# Antibody Fv design against toxin Doc

The starting design is an antibody Fv that sits across helices and an adjoining loop of its target, toxin Doc. All structures and binding effects here are model predictions, and experiments might show something different.

Target sequence: MISLTKRQVIMLHKSLIEQFGGERGVRDENLLDLSLNSPFQTFGGKDLYKGNINKIVHLGFSLIKNHPFIDGNKRIGTHVMLVLLEINGYSLKYCQKELIEIIMSVSASEKTEKDLLEWTRNHIL

Starting design: VH: QVQLVQSGAEVKKPGASVKVSCKAFGYPGINVYMHWVRQAPGQGLEWVGWIHETLGLTRYAQKFQGRVTMTRDTSISTAYMELSRLRSDDTAVYYCAREDSDGEEYDISWGQGTMVTVSS VL: DIQMTQSPSSVSASVGDRVTIACQASQYGSGQRNWYQQRPGKAPQLLIYKTDDLYSGVPSRFSGSGSGTDFTLTINSLQPEDFATYYCQQDNALGTTFGGGTKLEIK

The predicted pose of the binder on its target:
């Protein structure tokens, strides 16, 4: 799986803040590290999140829910997920309204990581 | 709408390198891929690779691996493609193409092309 | 790498004709299936993306379809401005490939 480094995620977040506003910076470095590392965790020598799509969705979900940045956690979680899907060869088709709705529902705890995963799998070409 | 302006035509000898620039004018994007595509005289389109504008990640077609380097300078909205160890069959028009994947609809803009001639 | 086999390499047709151009990928895979038009001396122009979505500003006489490894571009009621070269593409971030092209000429 092609992944992003912490530096690359921070660069992407900086670009998002510059374009859309909000306060720059990492709020909690430990939560950022946790979010970035948790997709690759193992249990009993086996991946906890099996397969690229599961790992990528878990990372996006973790960034949204763990709030590692001061502002823009929904945006960075969404963009990291979408970029990682693309660079790992997964093309998606969706309308912007539909994306906003699933992300807002996840952020509000109205939908789960499983719901986000199902949404993602249903929109892969 | 984004407009792409490429550097001027180049004439090179075999073994040299060429660096083509592509400056973007318009709205910035977050998930933007700058592609490079070439076309030899009378021939079809051939993808060279892409660079991600924000992240600096690159992907090159296997044919060009080891000879091409793609870079960008975000402060001046300019992408670059450098092709080394040129040979006569590298003679082509080189296009940049900007794919913005942030929106609901697919958005792509093409540069005007840069003719690179490799001759002894 | 995925290879794209485009056919025919050229076609002669009259204004008002219906033309179909075919493209076949060497293997099934994810990625966008796009169609481009190119006039001599000009950069390519996108017509169809994601198999059957019409790009903004493109006339409705252009349509795309396909499934699996096979996809097509159809031009209904050919117009004088449609005489150009057409390229299929599989656009995937892991790698992008163009077909060999189809030159559409006036009969």
């Amino acid at each position: 799986m092609i992944s992003l480094t912490k530096r690359q995620v921070i660069m992407l977040h900086k670009s998002l803040i510059e374009q859309f506003g909000g306060e720059r910076g990492v709020r909690d470095e430990n939560l950022l590290d946790l979010s970035l590392n948790s997709p690759f965790q193992t249990f009993g020598g086996k991946d906890l999140y099996k397969g690229n799509i599961n790992k990528i969705v878990h990372l996006g979900f973790s960034l949204i829910k763990n709030h590692p940045f001061i502002d823009g956690n929904k945006r960075i979680g969404t963009h990291v997920m979408l970029v990682l899907l693309e660079i790992n060869g997964y093309s998606l088709k969706y309308c912007q309204k539909e994306l906003i709705e699933i992300i807002m529902s996840v952020s509000a705890s109205e939908k789960t990581e499983k719901d986000l995963l199902e949404w993602t799998r249903n929109h892969i070409l | 709408q984004v407009q792409l302006v490429q550097s001027g035509a180049e004439v090179k000898k075999p073994g040299a390198s060429v660096k083509v620039s592509c400056k973007a004018f318009g709205y910035p994007g977050i998930n933007v891929y700058m592609h490079w595509v070439r076309q030899a005289p009378g021939q079809g389109l051939e993808w060279v690779g892409w660079i991600h504008e924000t992240l600096g990640l690159t992907r090159y077609a296997q044919k060009f691996q080891g000879r091409v380097t793609m870079t960008r300078d975000t402060s001046i909205s300019t992408a670059y493609m450098e092709l080394s160890r040129l040979r006569s069959d590298d003679t082509a028009v080189y296009y940049c193409a900007r794919e913005d994947s942030d929106g609901e609809e697919y958005d792509i803009s093409w540069g005007q092309g840069t003719m690179v001639t490799v001759s002894s | 790498d995925i290879q794209m086999t485009q056919s025919p390499s050229s076609v002669s047709a009259s204004v008002g004709d219906r033309v179909t151009i075919a493209c076949q990928a060497s293997q099934y895979g994810s990625g966008q299936r796009n169609w481009y038009q190119q006039r001599p001396g000009k950069a390519p122009q996108l017509l169809i993306y994601k198999t059957d979505d019409l790009y903004s500003g493109v006339p409705s006489r252009f349509s795309g379809s396909g499934s699996g490894t096979d996809f097509t571009l159809t031009i209904n009621s050919l117009q004088p401005e449609d005489f150009a070269t057409y390229y299929c593409q599989q656009d995937n971030a892991l790698g992008t490939t163009f077909g060999g092209g189809t030159k559409l000429e006036i009969k």

Numbering is sequential along each chain and follows no antibody scheme. Binder residues are labelled VH or VL, and all others belong to Doc.

VH covers the helices. VH Ile30 lies against Ser15, Leu16, Gln19 and His79, while VH Thr54 meets Leu12 and VH Leu55 meets Leu4 and Gln8. VH Asn31 and VH Tyr33 hydrogen-bond to Glu86 and rest on Val83 and Ile87, respectively. VL follows the loop from Gly89 to Lys93, where VL Asp52 and VL Asp53 form salt bridges with the lysine.

Each candidate is made from the best design so far, called the parent, and compared with it.

## 1. VH position 104

Glycine in place of VH Glu104 is predicted to boost binding. The CDR-H3 glutamate lies against Gln96, whereas glycine only grazes Tyr94. The contacts do not explain the gain, though shedding a charge or freeing the backbone may help. This candidate becomes the parent.

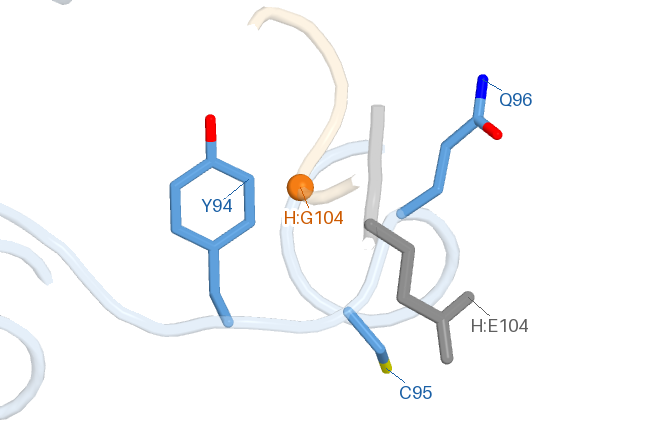
Glycine (orange, new) in place of VH Glu104 (gray, old), with Doc Tyr94, Cys95 and Gln96 in blue. Throughout, dashed lines are the polar contacts of just the one model drawn; the text goes by what most predictions agree on, which may be fewer bonds.

## 2. VH position 52

With tyrosine in place of VH His52, predicted binding is far weaker. This CDR-H2 histidine has no persistent contact with Doc. Tyrosine reaches Val83, but VH Asn31 loses its hold there, and both VH Asn31 and VH Tyr33 lose their hydrogen bonds to Glu86. The larger ring probably crowds CDR-H1, and it is not kept.

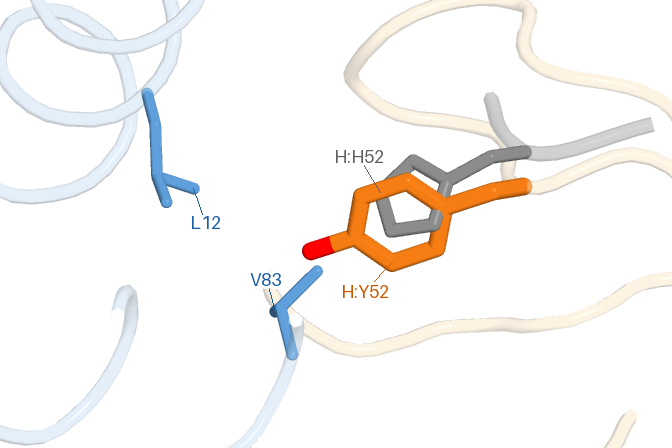
Tyrosine in place of VH His52, with Doc Leu12 and Val83.

## 3. VL position 29

Isoleucine in place of VL Gly29 leaves predicted binding about the same. Neither residue engages Doc steadily from this CDR-L1 position. Neighbouring VL Tyr28 gains a hydrogen bond to the Leu125 backbone without evident benefit, and the parent stays.

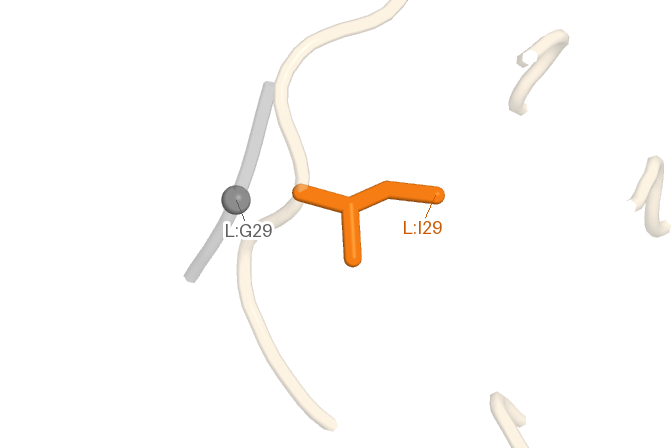
Isoleucine in place of VL Gly29, with no Doc residue close enough to draw.

## 4. VH positions 57 and 101

A candidate with isoleucine in place of VH Leu57 and histidine in place of VH Ser101 outperforms the parent in silico. In CDR-H2, isoleucine brushes Leu4, Gln8 and Ile87 much as leucine does, while nearby VH Arg59 gains a hydrogen bond to the Ile87 backbone. In CDR-H3, histidine preserves serine's hydrogen bond to Glu86 and adds packing against it. Either replacement could be responsible, and both are carried forward.

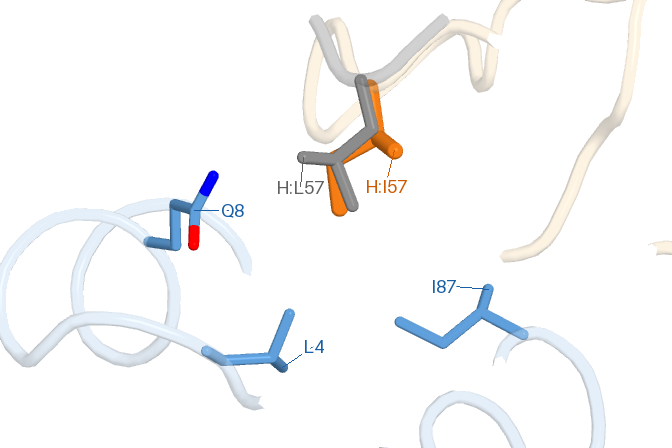
Isoleucine in place of VH Leu57, with Doc Leu4, Gln8 and Ile87.

## 5. VH positions 52 and 102

Tyrosine in place of VH His52, together with isoleucine in place of VH Asp102, is predicted to diminish binding sharply. Tyrosine presses on Val83, which histidine only skims, and VH Asn31 loses its contacts with Val83 and Glu86. In CDR-H3, isoleucine gives up aspartate's faint contact with His79. The tyrosine may account for the drop, and neither replacement is kept.

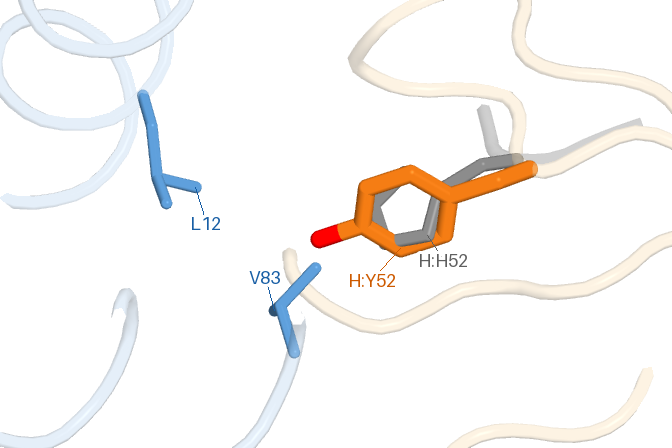
Tyrosine in place of VH His52, beside Doc Leu12 and Val83.

## 6. VH positions 52 and 107

Pairing tyrosine in place of VH His52 with glutamate in place of VH Asp107 makes predicted binding much weaker. Neither acidic side chain in CDR-H3 has a lasting contact with Doc. Tyrosine again takes over Val83 from VH Asn31, and the CDR-H1 hydrogen bonds to Glu86 disappear. New contact between VL Lys50 and Leu125 does not compensate, so the parent stands.

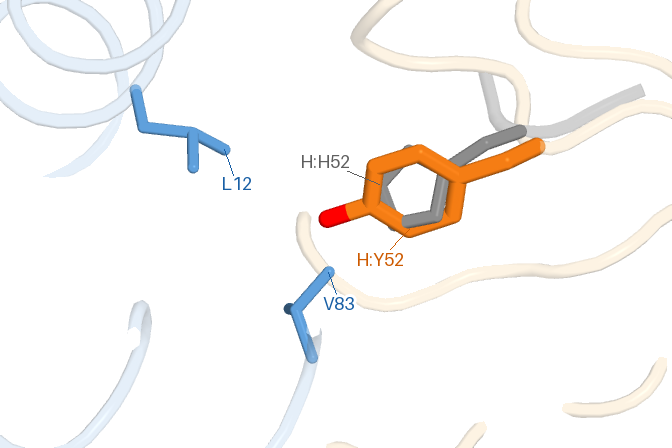
Doc Leu12 and Val83 near tyrosine in place of VH His52.

## 7. VL position 32

With phenylalanine in place of VL Gln32, predicted binding is stronger. The CDR-L1 glutamine hardly reaches Ser91 and Leu125, whereas the ring settles against both, plausibly because it suits the nonpolar leucine. VL Asn92 also gains a hydrogen bond to Ser91, although VH Tyr27 lets go of Gln19. This candidate is the new parent.

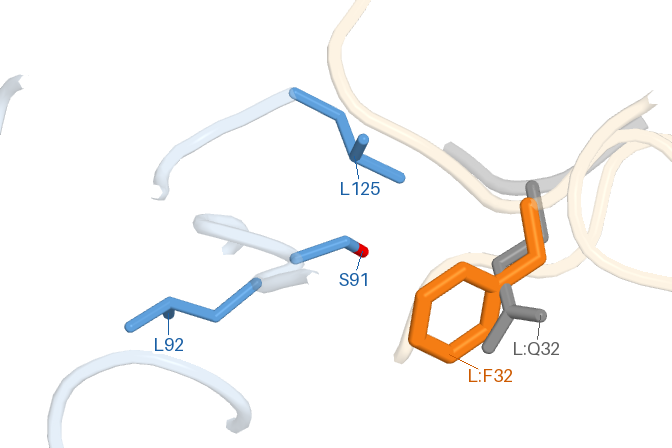
Phenylalanine in place of VL Gln32, with Doc Ser91, Leu92 and Leu125.

## 8. VL position 93

Glycine in place of VL Ala93 underperforms in silico. Both residues make only glancing contact with Glu86 and Ile87. However, adjacent VL Asn92 loses its hydrogen bonds to Ser91 and the Gly89 backbone, along with its packing on Gly89. Glycine may loosen CDR-L3, at a cost that the return of VH Tyr27 to Gln19 does not offset. Alanine stays.

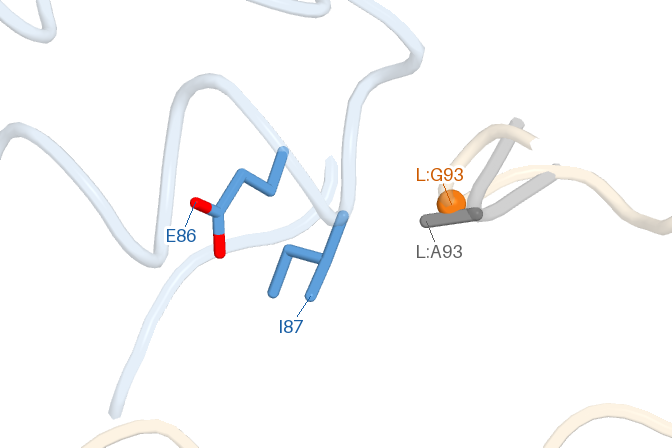
Glycine in place of VL Ala93, with Doc Glu86 and Ile87.

## 9. VL positions 32 and 33

Asparagine in place of VL Phe32, combined with leucine in place of VL Arg33, is predicted to diminish binding. The small amide only brushes Ser91 and Leu125, where the ring sits snugly, and neither residue at VL position 33 engages Doc steadily. The VL Asp52 salt bridge to Lys93 and the VL Asn92 bond to Ser91 vanish, while VL Lys50 gains a hydrogen bond to the Leu92 backbone. Lost ring packing is a plausible cause, but the effects cannot be separated. The parent is retained.

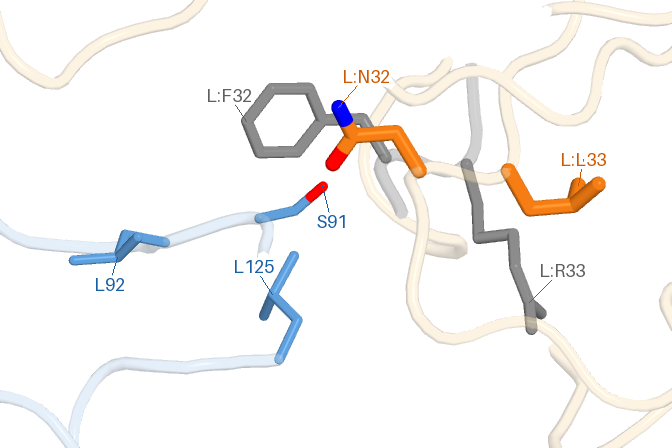
Asparagine in place of VL Phe32 and leucine in place of VL Arg33, with Doc Ser91, Leu92 and Leu125.

## 10. VH position 52

On the current parent, tyrosine in place of VH His52 underperforms by a wide margin in silico. Its closer contact with Val83 again comes at the expense of VH Asn31. VH Ile30 also leaves Leu12, and VL Asn92 loses its bond to Ser91. The Glu86 hydrogen bonds survive here, so their loss cannot be the whole explanation for tyrosine's cost. Histidine remains.

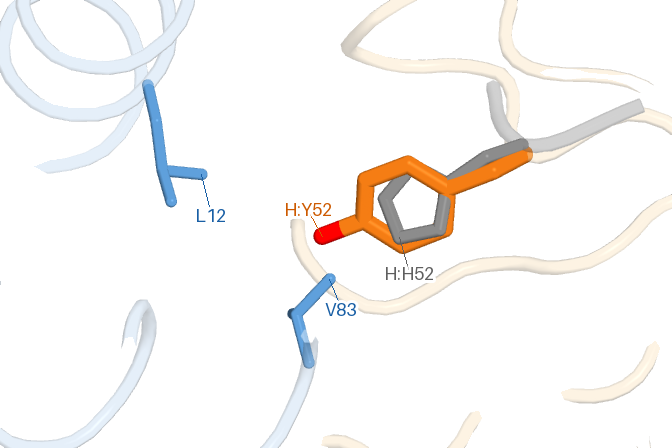
Tyrosine in place of VH His52, shown with Doc Leu12 and Val83.

## 11. VH position 31

Phenylalanine in place of VH Asn31 gives weaker predicted binding. The ring keeps contact with Val83 and adds His79, but cannot hydrogen-bond to Glu86. A polar partner for that carboxylate seems worth more here than extra nonpolar surface, and asparagine is kept.

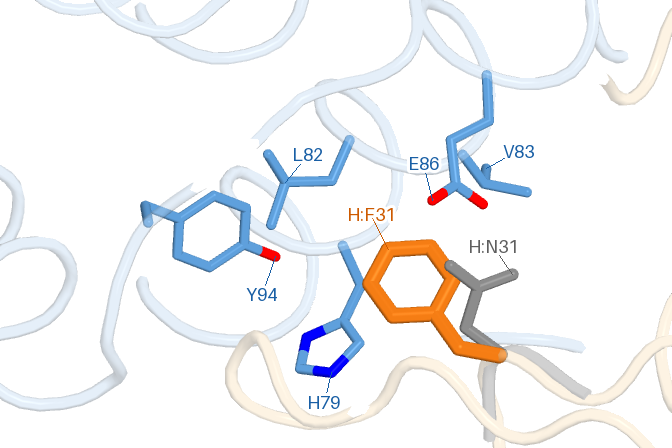
Phenylalanine in place of VH Asn31, with Doc His79, Leu82, Val83, Glu86 and Tyr94.

## 12. VH position 52 and VL position 32

Tyrosine in place of VH His52 and asparagine in place of VL Phe32 are together predicted to diminish binding greatly. As tyrosine moves onto Val83, VH Asn31 loses Val83 and Glu86, and VH Ile30 loses Leu12. The new asparagine makes only marginal contact with Ser91 and Leu125. VL Lys50 picks up Leu125 and the Leu92 backbone, but this does not rescue the candidate, which is dropped.

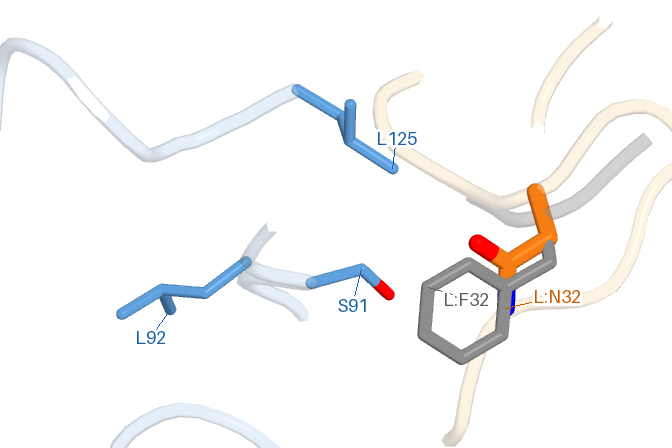
Asparagine in place of VL Phe32, with Doc Ser91, Leu92 and Leu125.

## 13. VH positions 33 and 52

With arginine in place of VH Tyr33 and tyrosine in place of VH His52, predicted binding is far weaker. Arginine trades a hydrogen bond to Glu86 and contact with Ile87 for a salt bridge and packing at Glu86, which VL Ala93 now also leans on. Meanwhile, VH His101 loses Glu86, and the new tyrosine supplants VH Asn31 at Val83. That tyrosine is costly by itself, so arginine's own effect is unclear. The parent is unchanged.

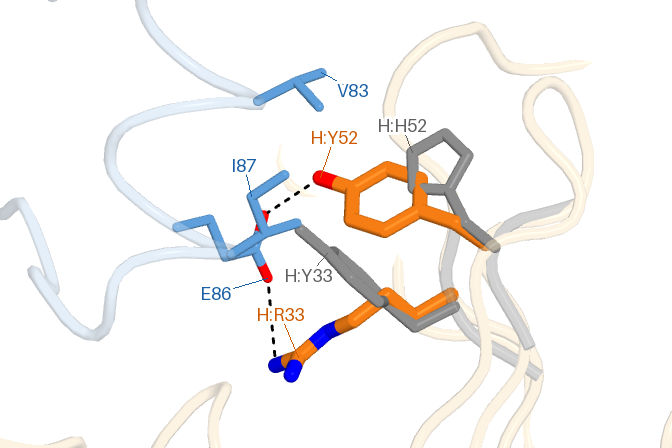
Arginine in place of VH Tyr33 and tyrosine in place of VH His52, with Doc Val83, Glu86 and Ile87.

## 14. VH position 28

Threonine in place of VH Pro28 roughly matches the parent in silico. Either residue merely grazes Gln19, suggesting that this CDR-H1 side chain contributes little. Proline stays.

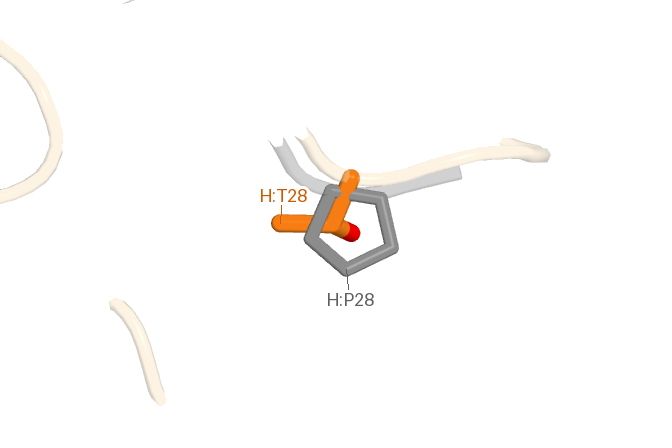
Threonine in place of VH Pro28, with no Doc residue near enough to draw.

## Final design and what the predictions favor

Candidate 7 is the best overall, with far stronger predicted binding than the start. It carries VH Ile57, VH His101, VH Gly104 and VL Phe32.

Final design: VH: QVQLVQSGAEVKKPGASVKVSCKAFGYPGINVYMHWVRQAPGQGLEWVGWIHETLGITRYAQKFQGRVTMTRDTSISTAYMELSRLRSDDTAVYYCAREDHDGGEYDISWGQGTMVTVSS VL: DIQMTQSPSSVSASVGDRVTIACQASQYGSGFRNWYQQRPGKAPQLLIYKTDDLYSGVPSRFSGSGSGTDFTLTINSLQPEDFATYYCQQDNALGTTFGGGTKLEIK

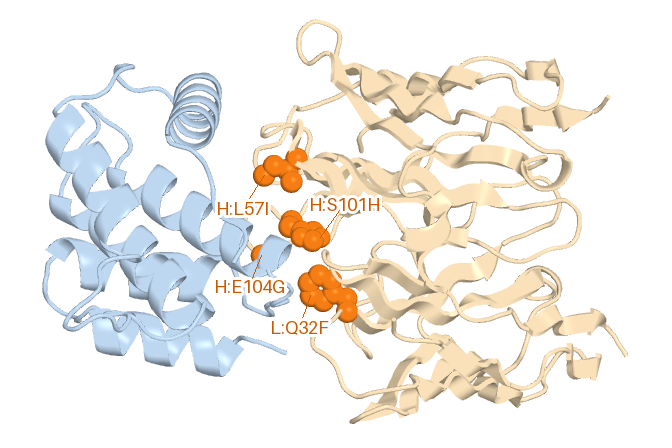
The final complex, with Doc pale blue, the Fv pale orange and side chains that differ from the start as orange spheres.

On Doc's helices, the predictions favor compact packing groups at VH Ile30, VH Thr54 and VH Leu55, and hydrogen-bond donors around Glu86 at VH Asn31, VH Tyr33 and VH His101. Along the loops, they favor an aromatic ring at VL position 32 against Ser91 and Leu125, with polar VL Asn92 bonding to Gly89 and Ser91. The acidic VL Asp52 and VL Asp53 complement Lys93, although no candidate varies them. At VH position 104, glycine is preferred to glutamate.

The predictions argue against phenylalanine at VH position 31, glycine at VL position 93 and, above all, tyrosine at VH position 52. Added bulk appears to help where it firms up a loose contact, and to hurt where it displaces established ones around Val83 and Glu86.